Interface mutations in a nanobody modelled against a PTS EIIA type-4 domain protein

The starting design was a nanobody of 113 residues, modelled against a largely helical surface of a PTS EIIA type-4 domain-containing protein from Enterococcaceae. No binding was measured; every structure and outcome described here is a computed prediction. Both chains are numbered sequentially, without antibody numbering.

Target: MLDILLLSHGKLAAGLLDSYNMIVGENDRVSAIGLTDEGIGLFRERLQQYMADKKDRVTLILTDIKGGTPFNEAYNLLLQHPEDIKVVTGMNLPMLIELGMKLEGQTSLSELYADVINVGKEAVSGIEELSQDTDDDIDF

Starting design: QVQLQESGGGLVQAGGSLRLSCAASGNISSIQVMGWYRQAPGKEREFVAAIVDEDYILYADSVKGRFTISRDNAKNTVYLQMNSLKPEDTAVYYCASNNFGYWGQGTQVTVSS

In silico complex, binder last:
């Protein structure tokens, strides 16, 4: 069984999960842990408890940036459990929505890992303003 | 509280088309996502397609370009148009919503070679 864990500096992970829940509904297979003013020690305790509660499960970890404590702790878990953990940085809401929709029908960590990276990159886009031929149709 | 009812399955030859429907009823004011999943005999359930709101649509790679999901909010119904069907599309197709807390009973799609 596969789980999603969001790790971030500050409240970003919790905020993404809140937005996900608003759009898709709550999912106990998606969790968030943030590094807050409470310090690194409590962050590590929460992460350790999460991993203990999810023993024998496969986890895809999404982090905010590449570097810092959330990423370093995720990387350490990957090194300890290389067949059960993958890590992707630069998380955004479209990535989480895609993963949530695919969780029930997807058991392959490798497939979700590749999919989520592509979704994350494709989700960032610029929006063009449409122009109309009749913009010169000036009605006073 | 929410009921999902699939329809439109059946037997079709390879290369053919089918249109599945999933009608939602009950306390549906909380439904924001509708999705399709399928399960072939002896295989794990897999994701097929989902629609979040009218414009945010996801497809499994195996069905991109052949299947189209759409939603009619007035009827609280989601459709799956399945074109260029292959024998490997044979499965029971399930409709699901609200992060998969609500599931339909399933509709059989059989694609003969």
């Amino acid at each position: 069984m596969l789980d999603i864990l969001l790790l971030s500096h500050g409240k970003l992970a919790a905020g993404l999960l809140d937005s996900y829940n608003m759009i898709v509904g709550e999912n106990d297979r998606v969790s968030a842990i943030g590094l807050t003013d409470e310090g690194i020690g409590l962050f590590r305790e929460r992460l350790q408890q999460y991993m203990a509660d999810k023993k024998d499960r496969v986890t895809l970890i999404l982090t905010d940036i590449k570097g810092g404590t959330p990423f370093n702790e995720a990387y350490n878990l990957l090194l300890q459990h290389p067949e059960d953990i993958k890590v992707v940085t630069g998380m955004n809401l479209p990535m989480l929505i895609e993963l949530g929709m695919k969780l029930e029908g997807q058991t392959s960590l490798s497939e979700l890992y590749a999919d989520v990276i592509n979704v994350g990159k494709e989700a960032v886009s610029g929006i063009e303003e449409l122009s109309q031929d009749t913009d010169d149709d000036i009605d006073f | 509280q929410v009921q999902l009812q699939e329809s439109g399955g059946g037997l079709v030859q390879a290369g053919g088309s089918l249109r599945l429907s999933c009608a939602a009823s009950g306390n549906i004011s909380s439904i924001q996502v509708m999705g399709w999943y399928r399960q072939a005999p002896g295989k794990e359930r897999e994701f097929v397609a989902a629609i979040v709101d009218e414009d945010y649509i996801l497809y499994a790679d195996s069905v991109k370009g052949r299947f189209t999901i759409s939603r009619d909010n007035a009827k609280n119904t989601v459709y799956l148009q399945m074109n260029s069907l292959k024998p490997e599309d044979t499965a029971v197709y399930y409709c699901a919503s609200n992060n998969f807390g609500y599931w339909g009973q399933g509709t059989q799609v059989t694609v003969s070679s």

The nanobody used both its loops and its framework. Its V33, F47, A50, L58 and F100 surrounded target M101, whose backbone formed a hydrogen bond with binder Y37. Framework R45 made a salt bridge with target E104, while framework D61 lay near the like-charged target D115. On the flanks, binder Y56 rested on target I97 and binder N99 met the target loop following V24. Each mutant was built from and compared with the running best, initially this design, and all mutations were in the binder.

The first mutant changed A to F at position 50 and L to Y at position 58. Both original CDR2 residues lay against target M101. Computed binding went down, and the pair was not kept. No reliable binding arrangement emerged. Two aromatic rings may have crowded the methionine, although their effects were not separated.

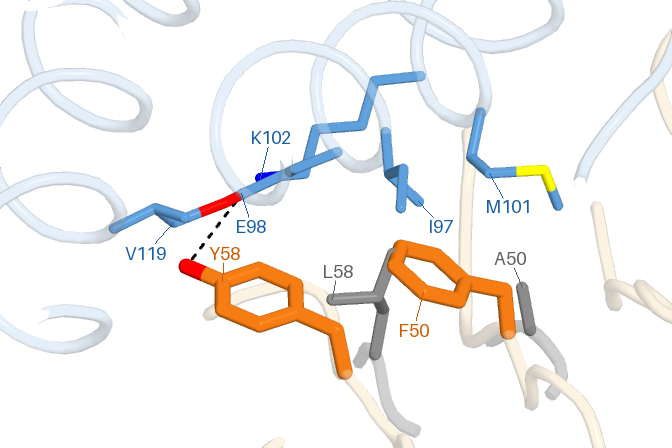
A to F at position 50 and L to Y at position 58 near target I97, E98 and M101, with old side chains gray, new ones orange and target residues blue. Each close-up shows one of several predicted models, with close polar atoms joined by dashes; only those that persist from model to model count as bonds in the text.

In CDR1, the mutation Q to G at position 32 removed a side chain that only grazed target M22, I23 and V24. Predicted affinity was about the same, and the glutamine stayed. Glycine retained a faint contact with target I23, and binder Y37 lost its contact with target G105. The glutamine apparently contributed little in this design.

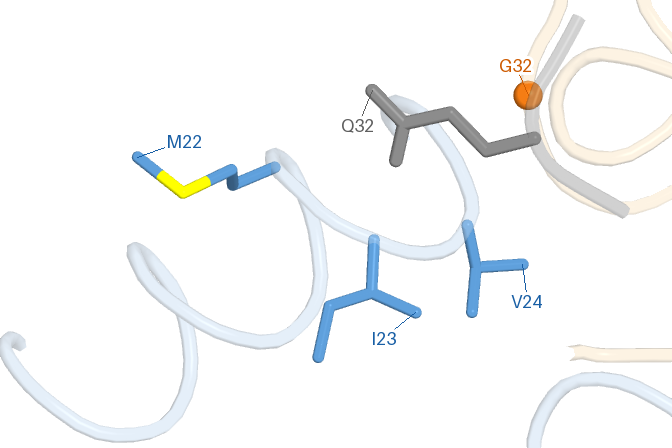
Q to G at position 32, with target M22, I23 and V24.

The mutation N to L at position 99 altered a CDR3 residue that touched target G25 and N27 and hydrogen-bonded to the backbone of target V24 and E26. It was predicted to be damaging and was dropped. The complex could not be modelled with confidence. Leucine's side chain cannot form hydrogen bonds, which probably suited the exposed backbone of this loop poorly.

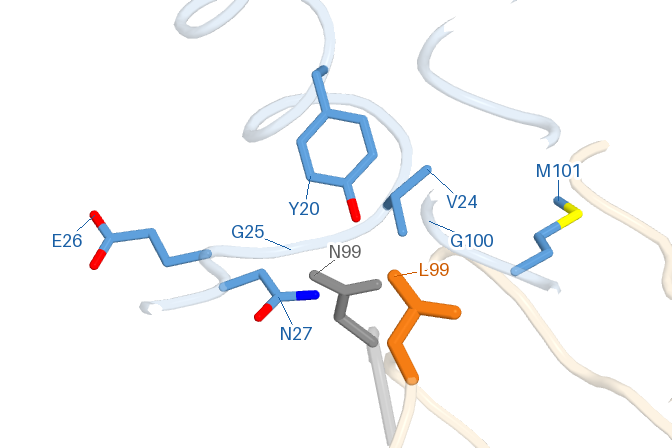
N to L at position 99, beside target V24, G25, E26 and N27.

A single mutation, A to V at position 50, enlarged the methyl group resting on target M101. This mutant came out behind in the prediction, so alanine remained. Its placement on the target was uncertain, and even two extra carbons may have been too much so close to the methionine.

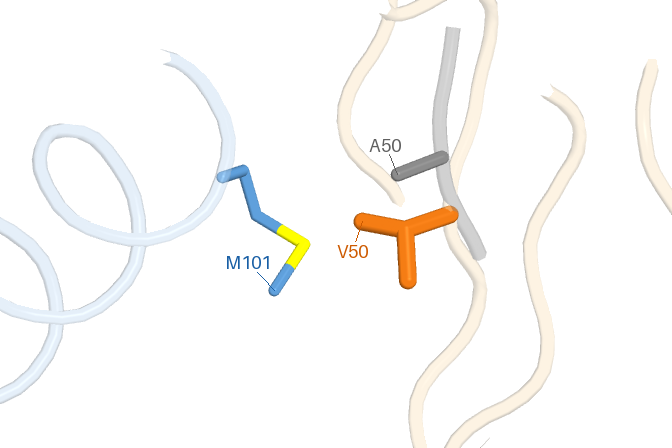
A to V at position 50, next to target M101.

Another mutant combined A to L at position 50 with F to M at position 100. The alanine had touched target M101, and the CDR3 phenylalanine both M101 and E104. The predicted effect was negative, and neither mutation was retained. No dependable model of the complex resulted. Crowding at position 50 was again plausible, but loss of the aromatic ring could also have contributed.

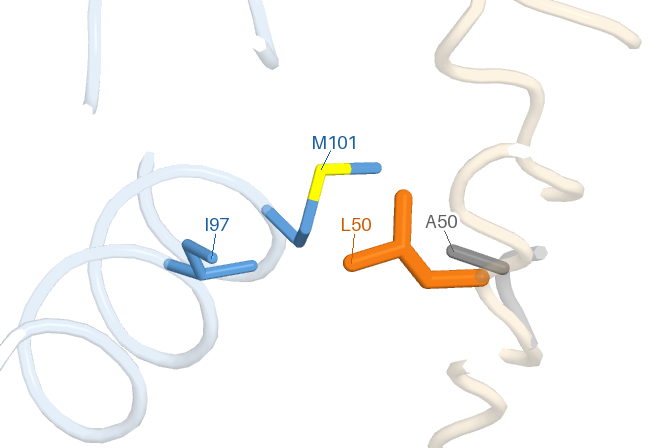
A to L at position 50, overlaid on the earlier design's pose with target I97 and M101.

Two CDR2 side chains were reduced together, Y to L at position 56 and L to A at position 58. They had covered target I97 and M101, respectively. Predicted affinity was lower, leaving the starting design as the running best. The mutant had no well-defined position on the target, possibly because too much nonpolar contact had been removed at once.

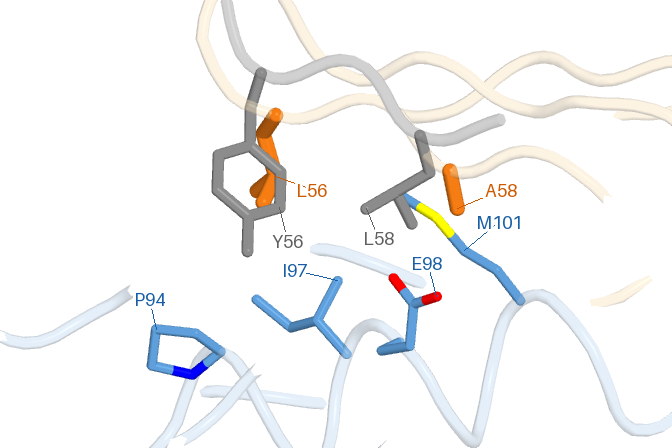
Y to L at position 56 and L to A at position 58, with target P94, I97, E98 and M101.

In CDR3, N to L at position 98 was paired with N to K at position 99. Binder N98 had only brushed target V24, whereas N99 bonded to the loop backbone. Computed binding went up sharply, and this mutant became the running best. Binder L98 lay against target V24, M101 and E104. K99 kept the backbone hydrogen bond to target V24, touched V24 and G25, and bonded to the backbone of target M22 instead of E26. Elsewhere, binder V33 gained target I23, Y37 exchanged side contact with G105 for M101, and L58 moved off M101 to pack on target I97. Leucine probably filled a nonpolar gap while lysine supplied a far-reaching hydrogen-bond donor, but neither was tested alone.

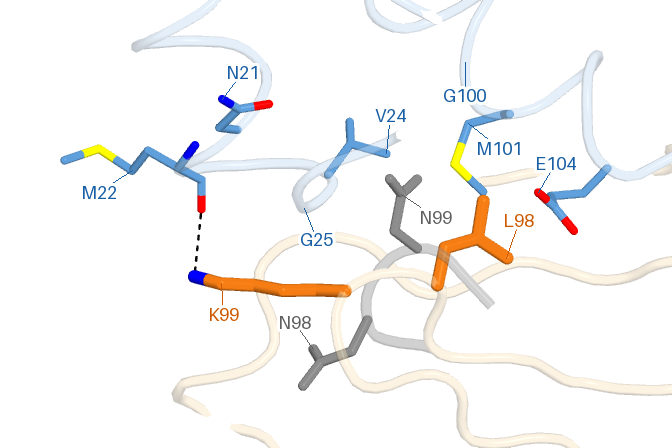
N to L at position 98 and N to K at position 99, with the old binder overlaid on the new pose near target M22, V24, M101 and E104.

The mutation L to I at position 58 reshaped a side chain that now contacted target I97 and E98. It was predicted to be advantageous and was carried forward. Isoleucine packed against target E98 alone, so the contacts did not explain the gain. Its branching near the backbone may have suited the binder's β-strand.

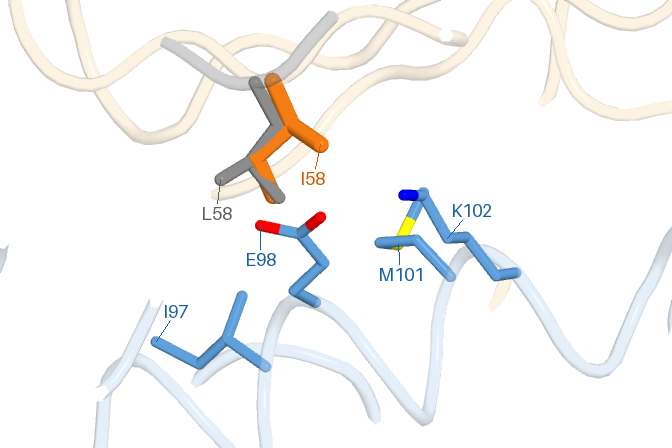
L to I at position 58, with target I97, E98, M101 and K102.

At the start of another mutant, V to I at position 52, the CDR2 valine lay just within reach of target I23 and I97. Computed binding went down, and valine was retained. Isoleucine packed on target I97, while binder Q32 lost a contact it had by then formed with target I23. Why the added packing did not help was unclear.

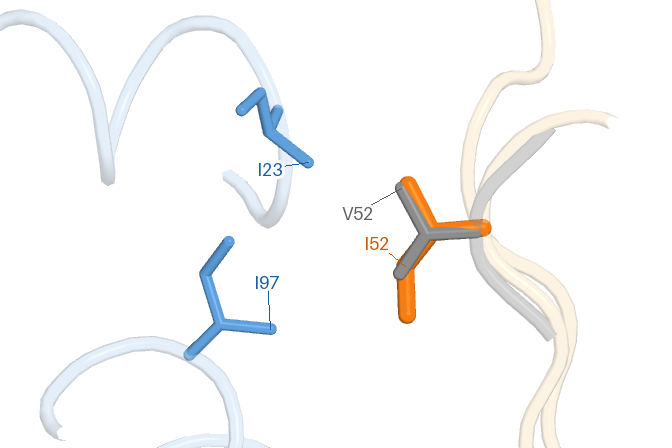
V to I at position 52, with target I23 and I97.

The mutation L to Y at position 98 replaced the leucine lying against target V24, M101 and E104. Predicted affinity was far lower, and the mutant was discarded. Tyrosine touched the same residues, but binder K99 lost its hydrogen bond to target M22 and Q32 left target I23. The bulky ring may have displaced its neighbors.

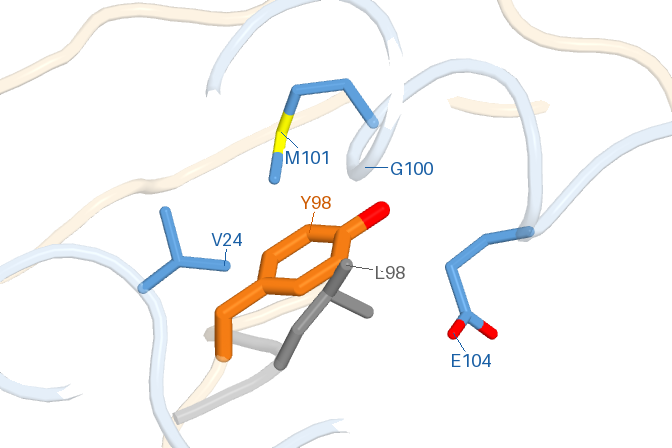
L to Y at position 98, among target V24, G100, M101 and E104.

One mutant joined Y to V at position 59 with K to Y at position 99. Binder Y59 had no consistent target contact, whereas K99 bonded to the backbone of target M22 and V24. The pair came out far behind in the prediction and was set aside. No trustworthy complex was obtained. Losing the lysine's amino group was a plausible cause, though the mutation at position 59 might have disturbed the nanobody itself.

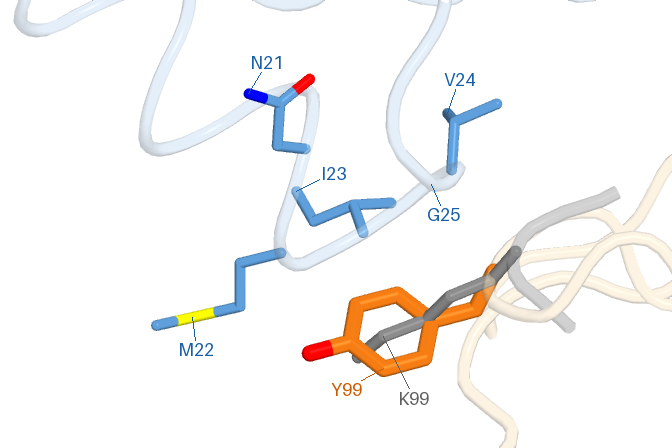
K to Y at position 99, beside target N21, M22, I23, V24 and G25.

Next, G to I at position 35 accompanied Y to T at position 56. The CDR1 glycine was marginally in contact with target M101, as the tyrosine now was with target P94 and V119. The predicted effect was strongly negative, and both were dropped. The binder's placement became unreliable. Isoleucine may have intruded on the space around target M101, but the threonine's share was unknown.

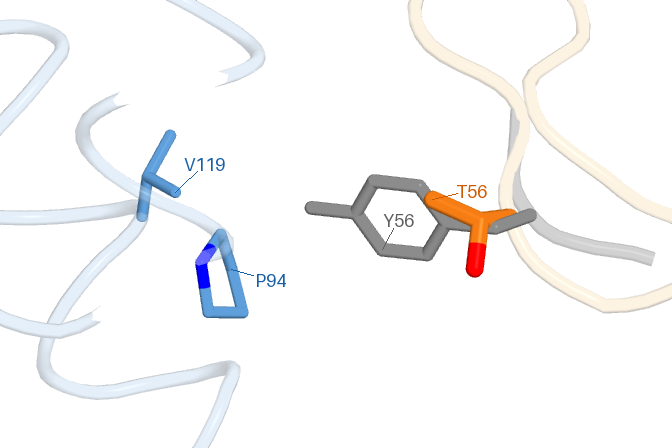
Y to T at position 56, overlaid on the earlier design's pose with target P94 and V119.

The mutation V to L at position 52 revisited the valine that skimmed target I23 and I97. It was predicted to be tolerated, with no clear gain, and was not adopted. Leucine only grazed target I23. Binder I31 gained target M22, Y56 gained P94, and V33 formed a backbone hydrogen bond with I23. Meanwhile, binder Q32 left target I23, and V33 and K99 stopped packing on V24. These gains and losses apparently balanced.

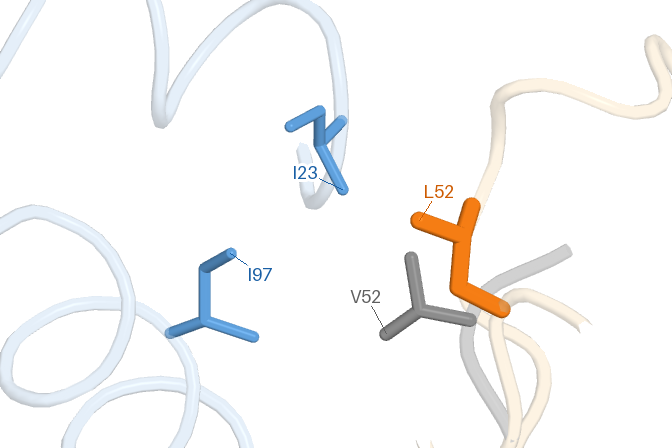
V to L at position 52, with target I23 and I97.

In CDR1, V to F at position 33 enlarged a residue seated against target I23, V24 and M101. Computed binding went down steeply, so valine stayed. Phenylalanine made only glancing contact with target I23 and M101, and binder Q32 lost target I23. The ring was probably too large for the recess that valine occupied.

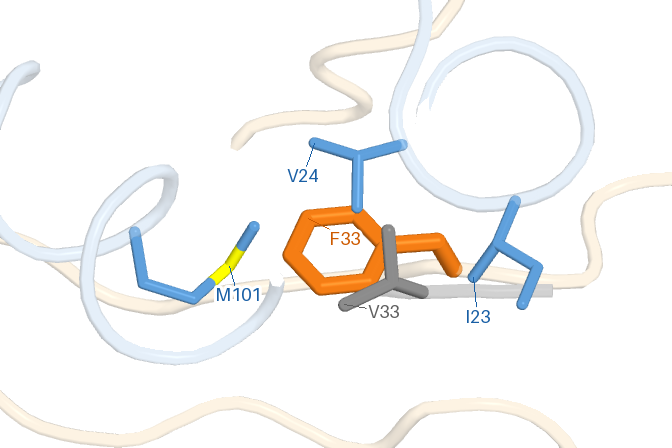
V to F at position 33, with target I23, V24 and M101.

A further mutant combined I to L at position 58 with L to M at position 98. The isoleucine had touched target E98, and the leucine target V24, M101 and E104. Predicted affinity was much lower, and the running best stood. Binder L58 contacted target E98 and M101, but M98 no longer reached target V24, and Q32 lost target I23. Reversing the earlier gain at position 58 probably explained part of the drop, and methionine's unbranched shape may have added to it.

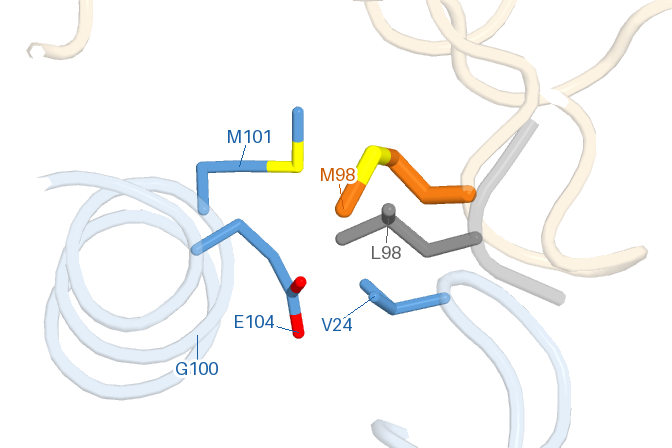
L to M at position 98, with target V24, G100, M101 and E104.

The mutations Q to V at position 32 and A to V at position 50 replaced residues resting on target I23 and M101, respectively. Together they were predicted to be severely damaging and were not kept. Binder V32 scarcely reached target I23, while V50 still touched target M101. Binder Y37 regained target G105, but L98 lost target V24. Extra bulk at position 50 may have shifted the interface, consistent with the earlier single mutant, although position 32 could also have mattered.

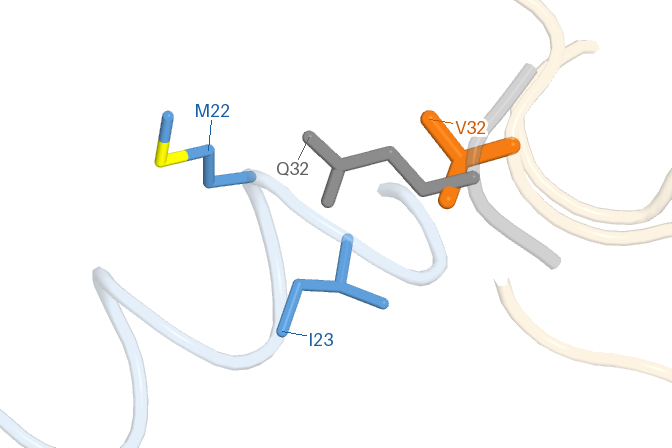
Q to V at position 32, near target M22 and I23.

The mutation M to I at position 34 was made with Y to M at position 56. The CDR1 methionine had no steady contact with the target, and the tyrosine only fringed target P94 and V119. This mutant came out ahead in the prediction and became the running best. Binder M56 settled against target P94 and I97, I34 remained out of contact, and V33 lost target V24. Flexible methionine may have fitted this nonpolar patch better than a ring, though an indirect effect of I34 could not be excluded.

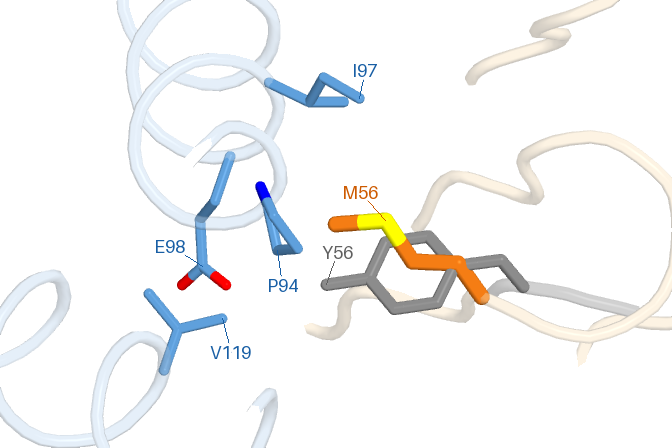
Y to M at position 56, with target P94, I97, E98 and V119.

That mutant was the best design overall, with a confidently modelled interface and predicted affinity far above the start. It carried M to I at position 34, Y to M at position 56, L to I at position 58, N to L at position 98 and N to K at position 99.

Final design: QVQLQESGGGLVQAGGSLRLSCAASGNISSIQVIGWYRQAPGKEREFVAAIVDEDMIIYADSVKGRFTISRDNAKNTVYLQMNSLKPEDTAVYYCASLKFGYWGQGTQVTVSS

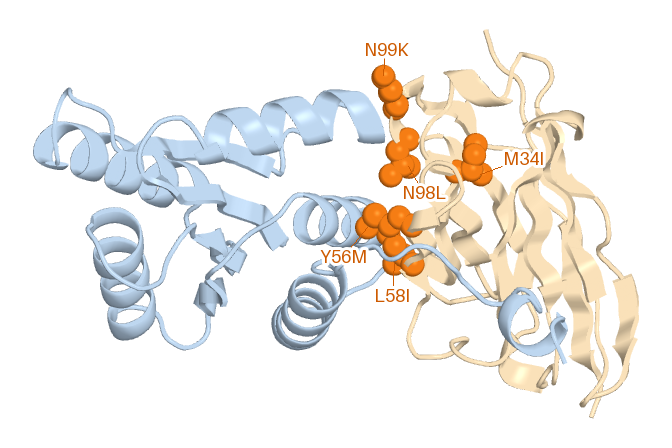
The whole final complex, with the target pale blue, the binder pale orange and side chains that differ from the start as orange spheres.

For this target, the predictions favored a close nonpolar fit around target M101 and the neighboring I23 and V24, supplied by a compact valine at binder position 33, alanine at 50 and leucine at 98. They favored lysine at 99, introduced together with that leucine, for hydrogen bonding to the target backbone at M22 and V24. Along target P94, I97 and E98, they favored isoleucine at binder position 58 and, less certainly, methionine at 56. Framework Y37, R45 and F47 held the target stretch from M101 to E104 in both the starting and final models, but were never varied.

The predictions argued against aromatic rings at binder positions 33 and 98, isoleucine at 52 and leucine at 99. Every mutant that enlarged position 35 or 50 also fell behind in computed binding, although most carried a second mutation. Overall, the models favored side chains shaped to the available space over added bulk.